# Editing a minibinder against a Marinobacterium mobile element protein

This site posed a mixed chemical problem: greasy side chains lay among arginines, so a binder had to cover hydrocarbon while accommodating positive charge. The target was a mobile element protein from Marinobacterium, possibly one domain of it, and the binder was a 74-residue helical miniprotein. All structures and outcomes here were computed, not measured, and real binding may differ.

Target: MQFQINRQLELFRIQEDSHLIYRGDQNVIVLRYLQRRVAARPKQLRNHIRRVYLAIKSRDSEHLTGALIDLILVLHGRGRYLINRMLDQSKPLLQPAHLRLMRQVTDSGNIERLRTLSQGESVLSNGGMPLAVAL

Starting binder: GLKDMSVSEVKQWLKSLFARGYNPAQIKELLDAQDSPEVRKVALAALIEVFEESDDIYIGADAADLILWIRARQ

Each round edited the best design so far, called the parent.

## Helix 2

Round 1 made D32S, and predicted binding remained comparable. Neither side chain at this helix 2 position made steady contact with the target. Elsewhere, binder Trp69 picked up target Tyr81, while binder Arg71 stopped resting against target Arg13. The starting design remained the parent.

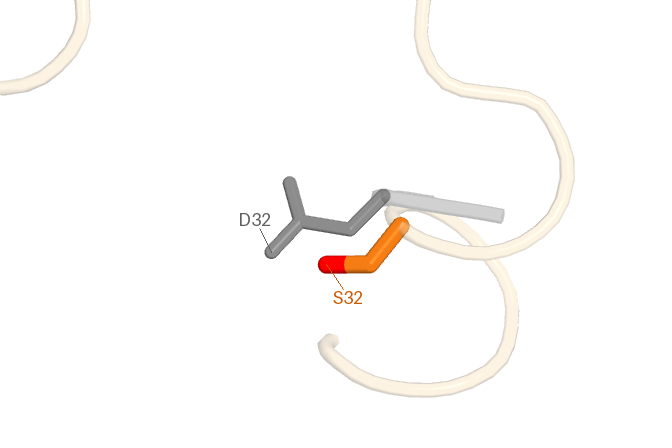
D32S is shown with the old side chain gray and the new one orange; target residues, blue in close-ups, are too distant to appear here. In every panel, a dashed line is a polar contact in that particular model; the discussion ignores those that don't recur across predictions.

## The faces of helices 3 and 4

Round 2 combined A64L and D65M in helix 4, and the prediction placed the pair below the parent. Ala64 had only grazed target Phe12 and Leu82, whereas leucine reached target Leu20, Ile49 and Leu82 in a different pose. Asp65 had hydrogen-bonded to the target backbone at Arg80, Tyr81 and Leu82; methionine instead lay against target Ser18 and Leu20. The new pose may have fitted less well, but neither edit was tested alone.

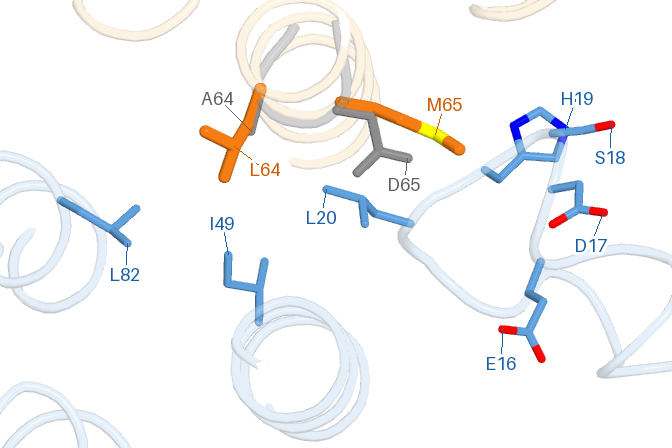
A64L and D65M appear near target Ser18, Leu20, Ile49 and Leu82, with the old binder laid onto the new pose.

With I57W and A61N in round 3, the modelled hold on the target loosened sharply. In helix 4, Ile57 had nestled against target Lys43, Leu45, Val74 and Leu75, and Ala61 had also touched that Leu75. The variant could not be placed reliably. A bulky indole or a polar amide might have disrupted this largely aliphatic patch.

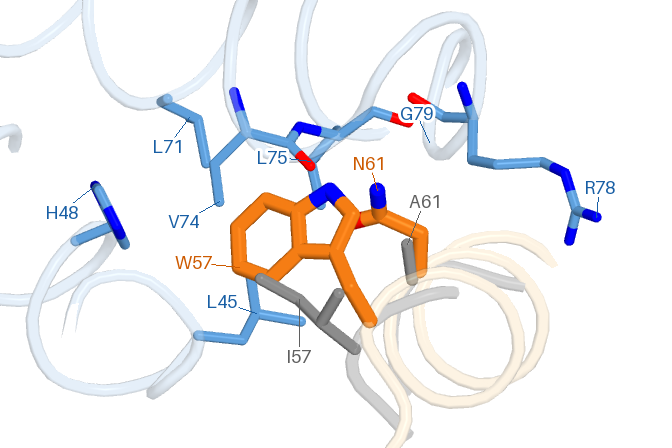
I57W and A61N are overlaid on the earlier pose near target Leu45, Val74 and Leu75.

After F51V and I67M in round 4, the binder was expected to bind far more loosely. Phe51 in helix 3 had contacted target Phe12, Leu45, Arg46 and Ile49, while Ile67 in helix 4 had leaned on the same Phe12. No dependable arrangement emerged. Valine was plausibly too short to replace the ring, though methionine may have contributed.

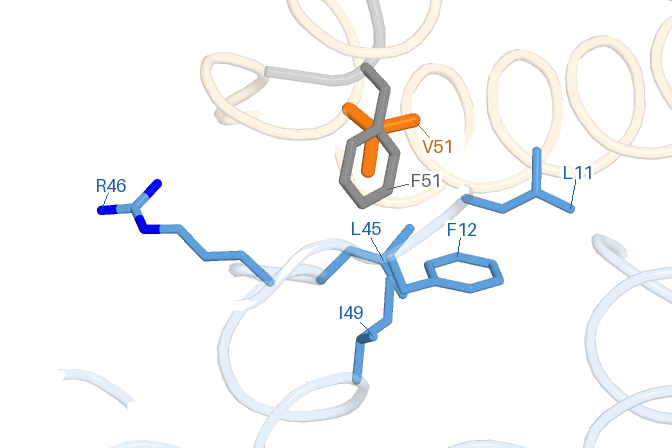
F51V is shown with target Phe12, Leu45, Arg46 and Ile49.

Round 5 made L68E, and predicted binding deteriorated greatly. Leu68 in helix 4 had sat among target Phe12, Tyr81, Leu82 and Arg85, and the variant's placement was uncertain. Despite the nearby arginine, stripping water from a carboxylate among those hydrophobic neighbours probably cost too much.

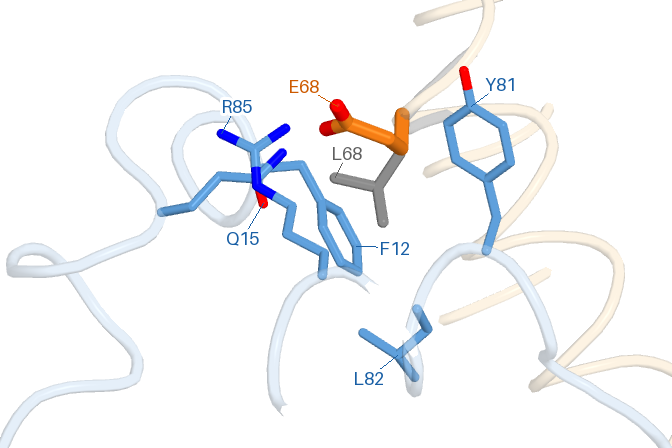
L68E is overlaid on the earlier pose beside target Phe12, Tyr81, Leu82 and Arg85.

Round 6 tried L68T, which was computed to fall far below the parent. Again, no trustworthy pose replaced the leucine's contacts. Threonine is uncharged but short, polar and less comfortable in a helix, which suggested that avoiding charge was not enough here.

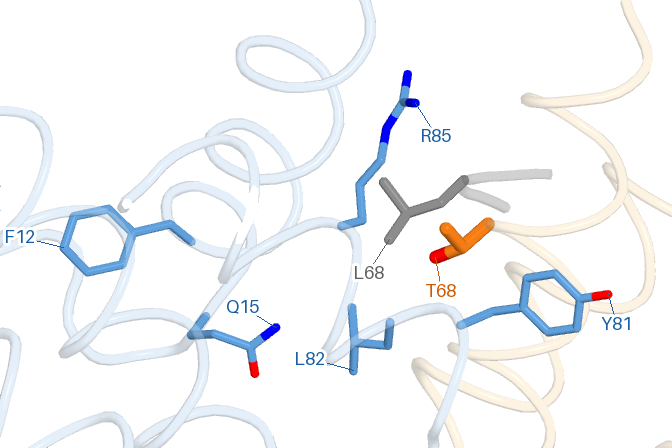
L68T is shown with target Phe12, Tyr81, Leu82 and Arg85.

With F51E and L68T in round 7, the predicted grip weakened drastically. Both hydrophobic side chains had touched target Phe12, and their polar replacements left the complex poorly defined. Since L68T alone had done similar damage, this said little about glutamate at binder position 51.

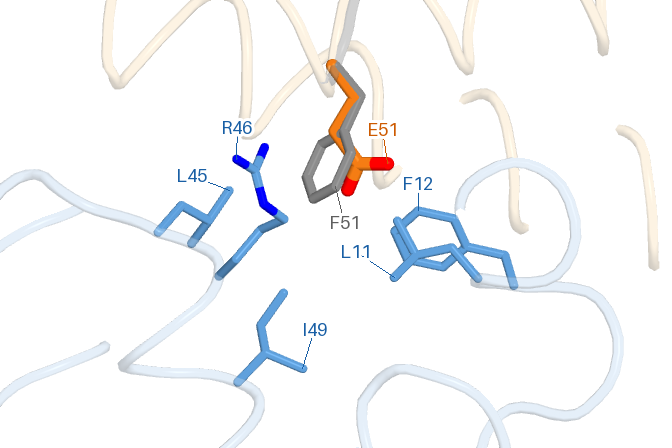
F51E is overlaid on the earlier pose near target Phe12, Leu45, Arg46 and Ile49.

After I67Y in round 8, the binder was predicted to bind more loosely. Isoleucine had rested on target Phe12, but tyrosine found no steady partner. Two aromatic rings need suitable geometry to interact, and this position apparently did not offer it.

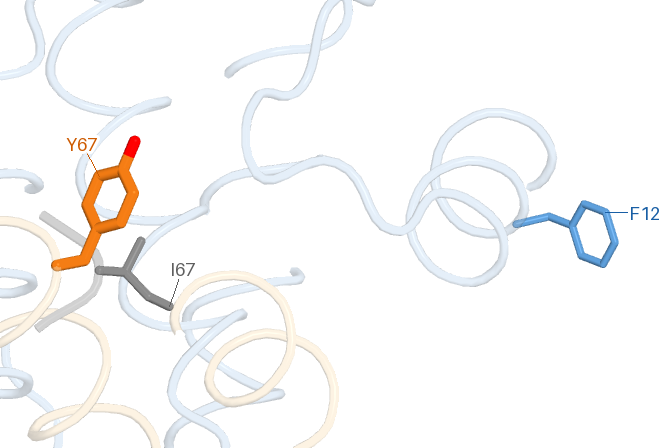
I67Y is shown beside target Phe12.

Round 9 made F51W, and modelled binding stayed about the same. Tryptophan kept contact with target Arg46 and Ile49 and added a backbone hydrogen bond to that arginine, but gave up target Phe12 and Leu45. Binder Arg71 also lost its packing against target Arg13. Gains and losses may have cancelled, and the edit was not kept.

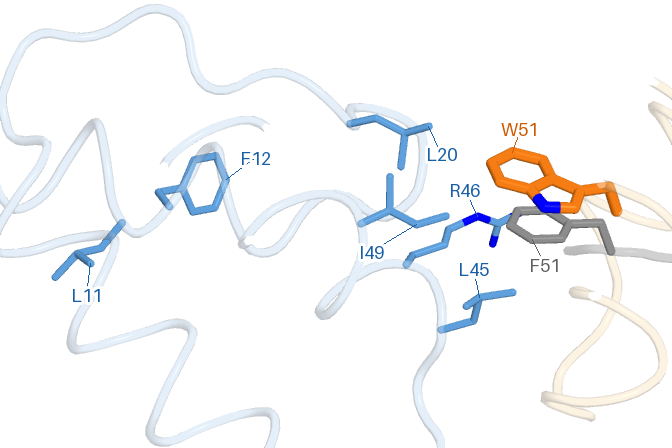
F51W is shown among target Phe12, Leu45, Arg46 and Ile49.

Round 10 tried I48Q, and the prediction put it above the parent. Ile48 in helix 3 had made no lasting target contact. Glutamine reached target Phe12 and Arg13 and hydrogen-bonded to the backbone of that phenylalanine. Its longer, amide-tipped side chain probably explained the gain, and this variant became the parent.

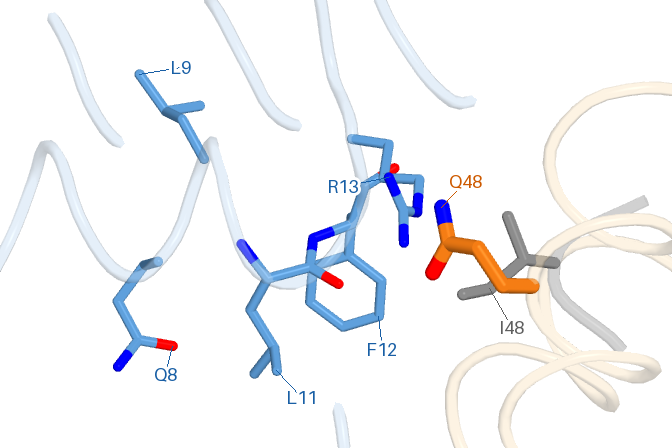
I48Q is shown with target Leu11, Phe12 and Arg13.

## Helix 4 and its neighbours

With A61W in round 11, the computed hold slackened greatly. Alanine had fitted against target Leu75, and the tryptophan variant had no reliable placement. Limited room was a reasonable inference, consistent with the earlier pair containing A61N.

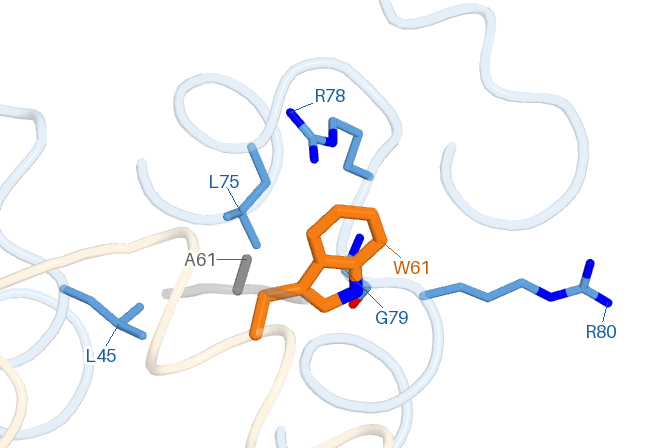
A61W is shown near target Leu45, Leu75 and Arg78.

After Y58K in round 12, much looser binding was expected. Tyr58 in helix 4 had lain against target Leu75 and Arg78. Lysine kept only the arginine contact, bringing like charges together. Both repulsion and lost hydrophobic contact could have mattered.

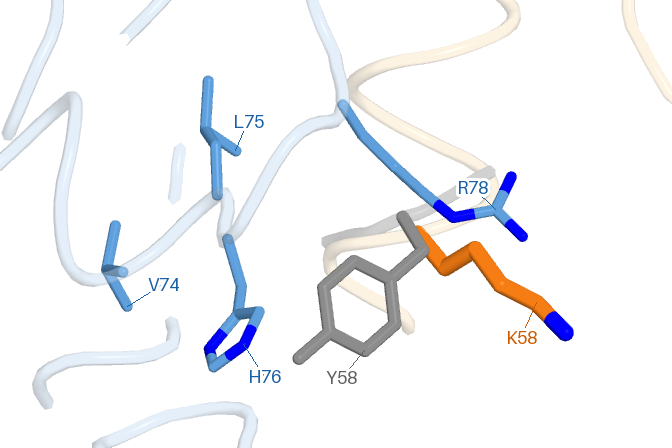
Y58K is shown with target Leu75, His76 and Arg78.

Round 13 combined D65S and I70T in helix 4, and predicted binding improved greatly. Ser65 gave up the aspartate's hydrogen bonds to the target backbone and sat against target Tyr81 and Leu82. Binder position 70 had no steady target contact before or after.

The pose shifted, bringing binder Asn23, in a loop, and Pro24, in helix 2, against target Tyr81, with a hydrogen bond from the asparagine. Binder Gln48 lost target Phe12, and binder Ile57 lost target Val74. The smaller, neutral serine may have allowed a better seating, but its effect could not be separated from the threonine's. Both edits joined I48Q in the parent.

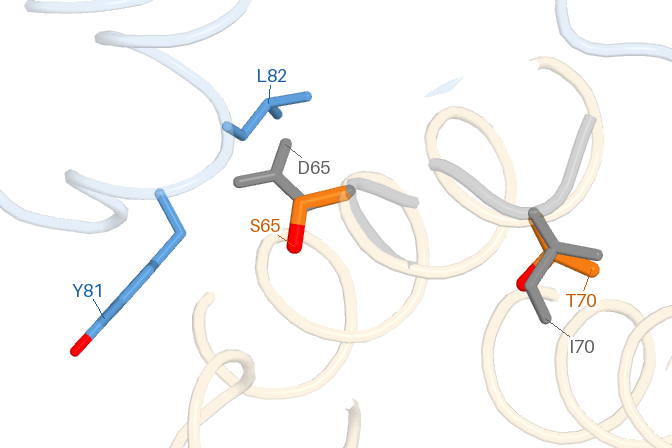
D65S and I70T appear with target Tyr81 and Leu82, with the old binder laid onto the new pose.

Round 14 made Y58M, which the prediction ranked far below this new parent. Like lysine, methionine retained target Arg78 and lost target Leu75. Because methionine is neutral, repulsion could not explain both results. Tyrosine's broad ring was probably valuable for spanning the leucine and arginine together.

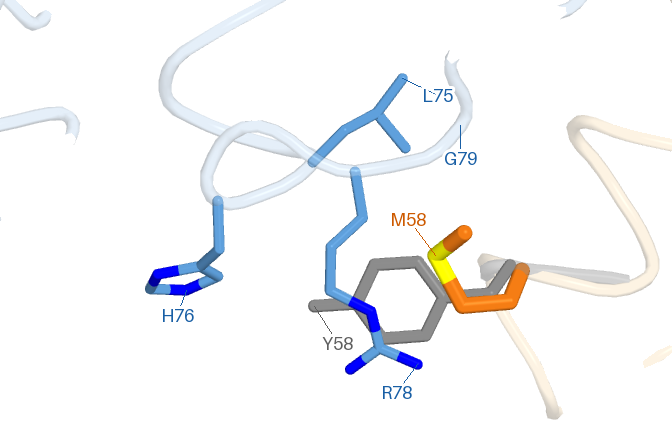
Y58M is shown beside target Leu75, His76 and Arg78.

With F51L and E52F in helix 3, round 15 loosened the modelled hold severely. In the shifted parent, Phe51 had contacted target Leu20, Leu45, Arg46 and Ile49, while Glu52 only brushed target Ser18 and Arg46. The variant yielded no convincing pose. Losing the ring at position 51 was a plausible cause, as was replacing an acid near an arginine.

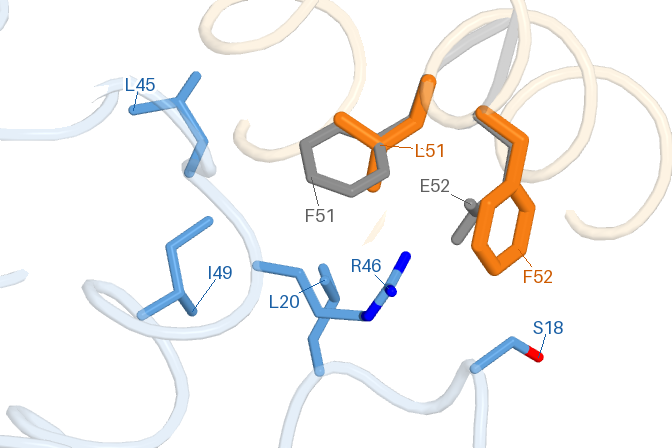
F51L and E52F are overlaid on the earlier pose near target Ser18, Leu20, Arg46 and Ile49.

After L68Y in round 16, the binder was predicted to bind far more weakly. Leu68 had by now been resting on target Tyr53 and Arg85, with a backbone hydrogen bond to the latter. Tyrosine touched both and added target Leu20, Ile21, Ile49 and Leu82. Binder Ser65 traded packing against target Leu82 for a hydrogen bond to its backbone, and binder Arg71 no longer sat close to target Arg23. These mostly attractive-looking changes did not explain the result.

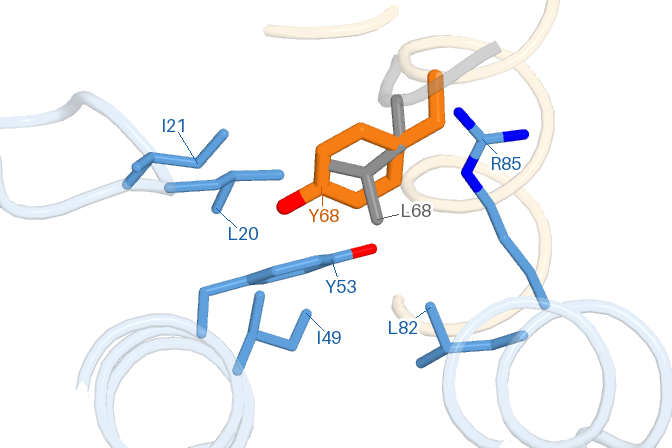
L68Y is shown among target Leu20, Ile21, Ile49, Tyr53, Leu82 and Arg85.

Round 17 paired I57S with L68E, and computed binding deteriorated steeply. The edits removed hydrocarbon that had met target Lys43, Leu45 and Leu75 at one end of the interface and target Tyr53 and Arg85 at the other. No credible pose remained. L68E had already been very damaging in the starting design, so serine's share was unknown.

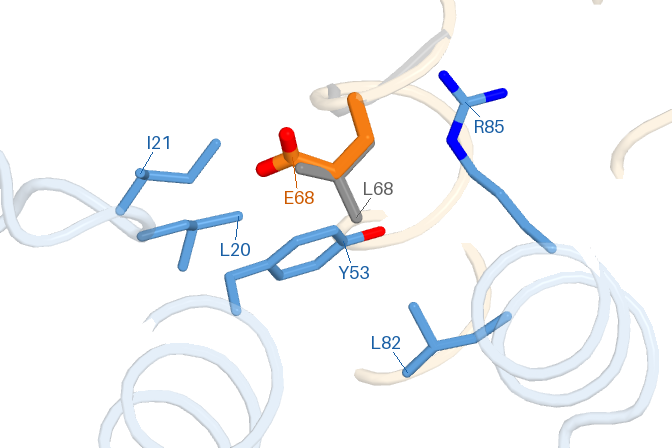
L68E is overlaid on the earlier pose near target Tyr53, Leu82 and Arg85.

## The whole interface

The best design carried I48Q, D65S and I70T, and its predicted binding was far better than the starting design's, with a confidently modelled interface.

Final binder: GLKDMSVSEVKQWLKSLFARGYNPAQIKELLDAQDSPEVRKVALAALQEVFEESDDIYIGADAASLILWTRARQ

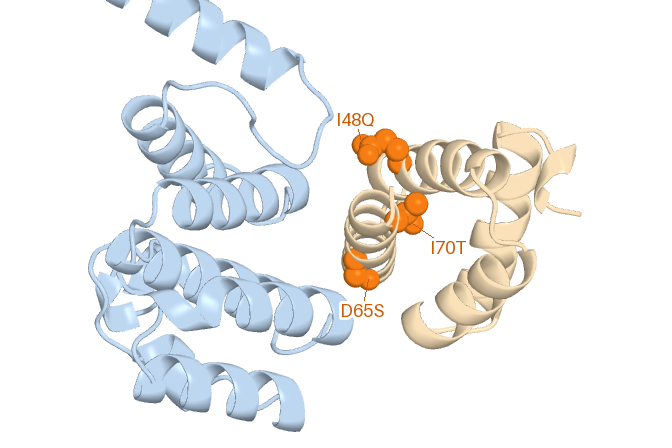
The final complex is shown with the target pale blue, the binder pale orange and the I48Q, D65S and I70T side chains as orange spheres.

The predictions favored a closely fitted hydrophobic face. That meant an aromatic ring at binder position 51 against target Arg46 and Ile49, and binder Tyr58 across target Leu75 and Arg78. They also favored a small Ala61, Ile67 over tyrosine, and Leu68 over every replacement tried. Binder Ile57 looked well suited to target Leu45 and Leu75, though it was only edited in pairs.

Around that face, they favored binder Gln48, which ended up hydrogen-bonded to the backbone of target Ser18. They also favored binder Ser65 with Thr70, in a pose where binder Asn23 and Pro24 engaged target Tyr81. The changes to avoid were flexible chains at binder position 58, bulk at 61, and charged, short polar or aromatic replacements like those tried at 68, even when they appeared to add contacts.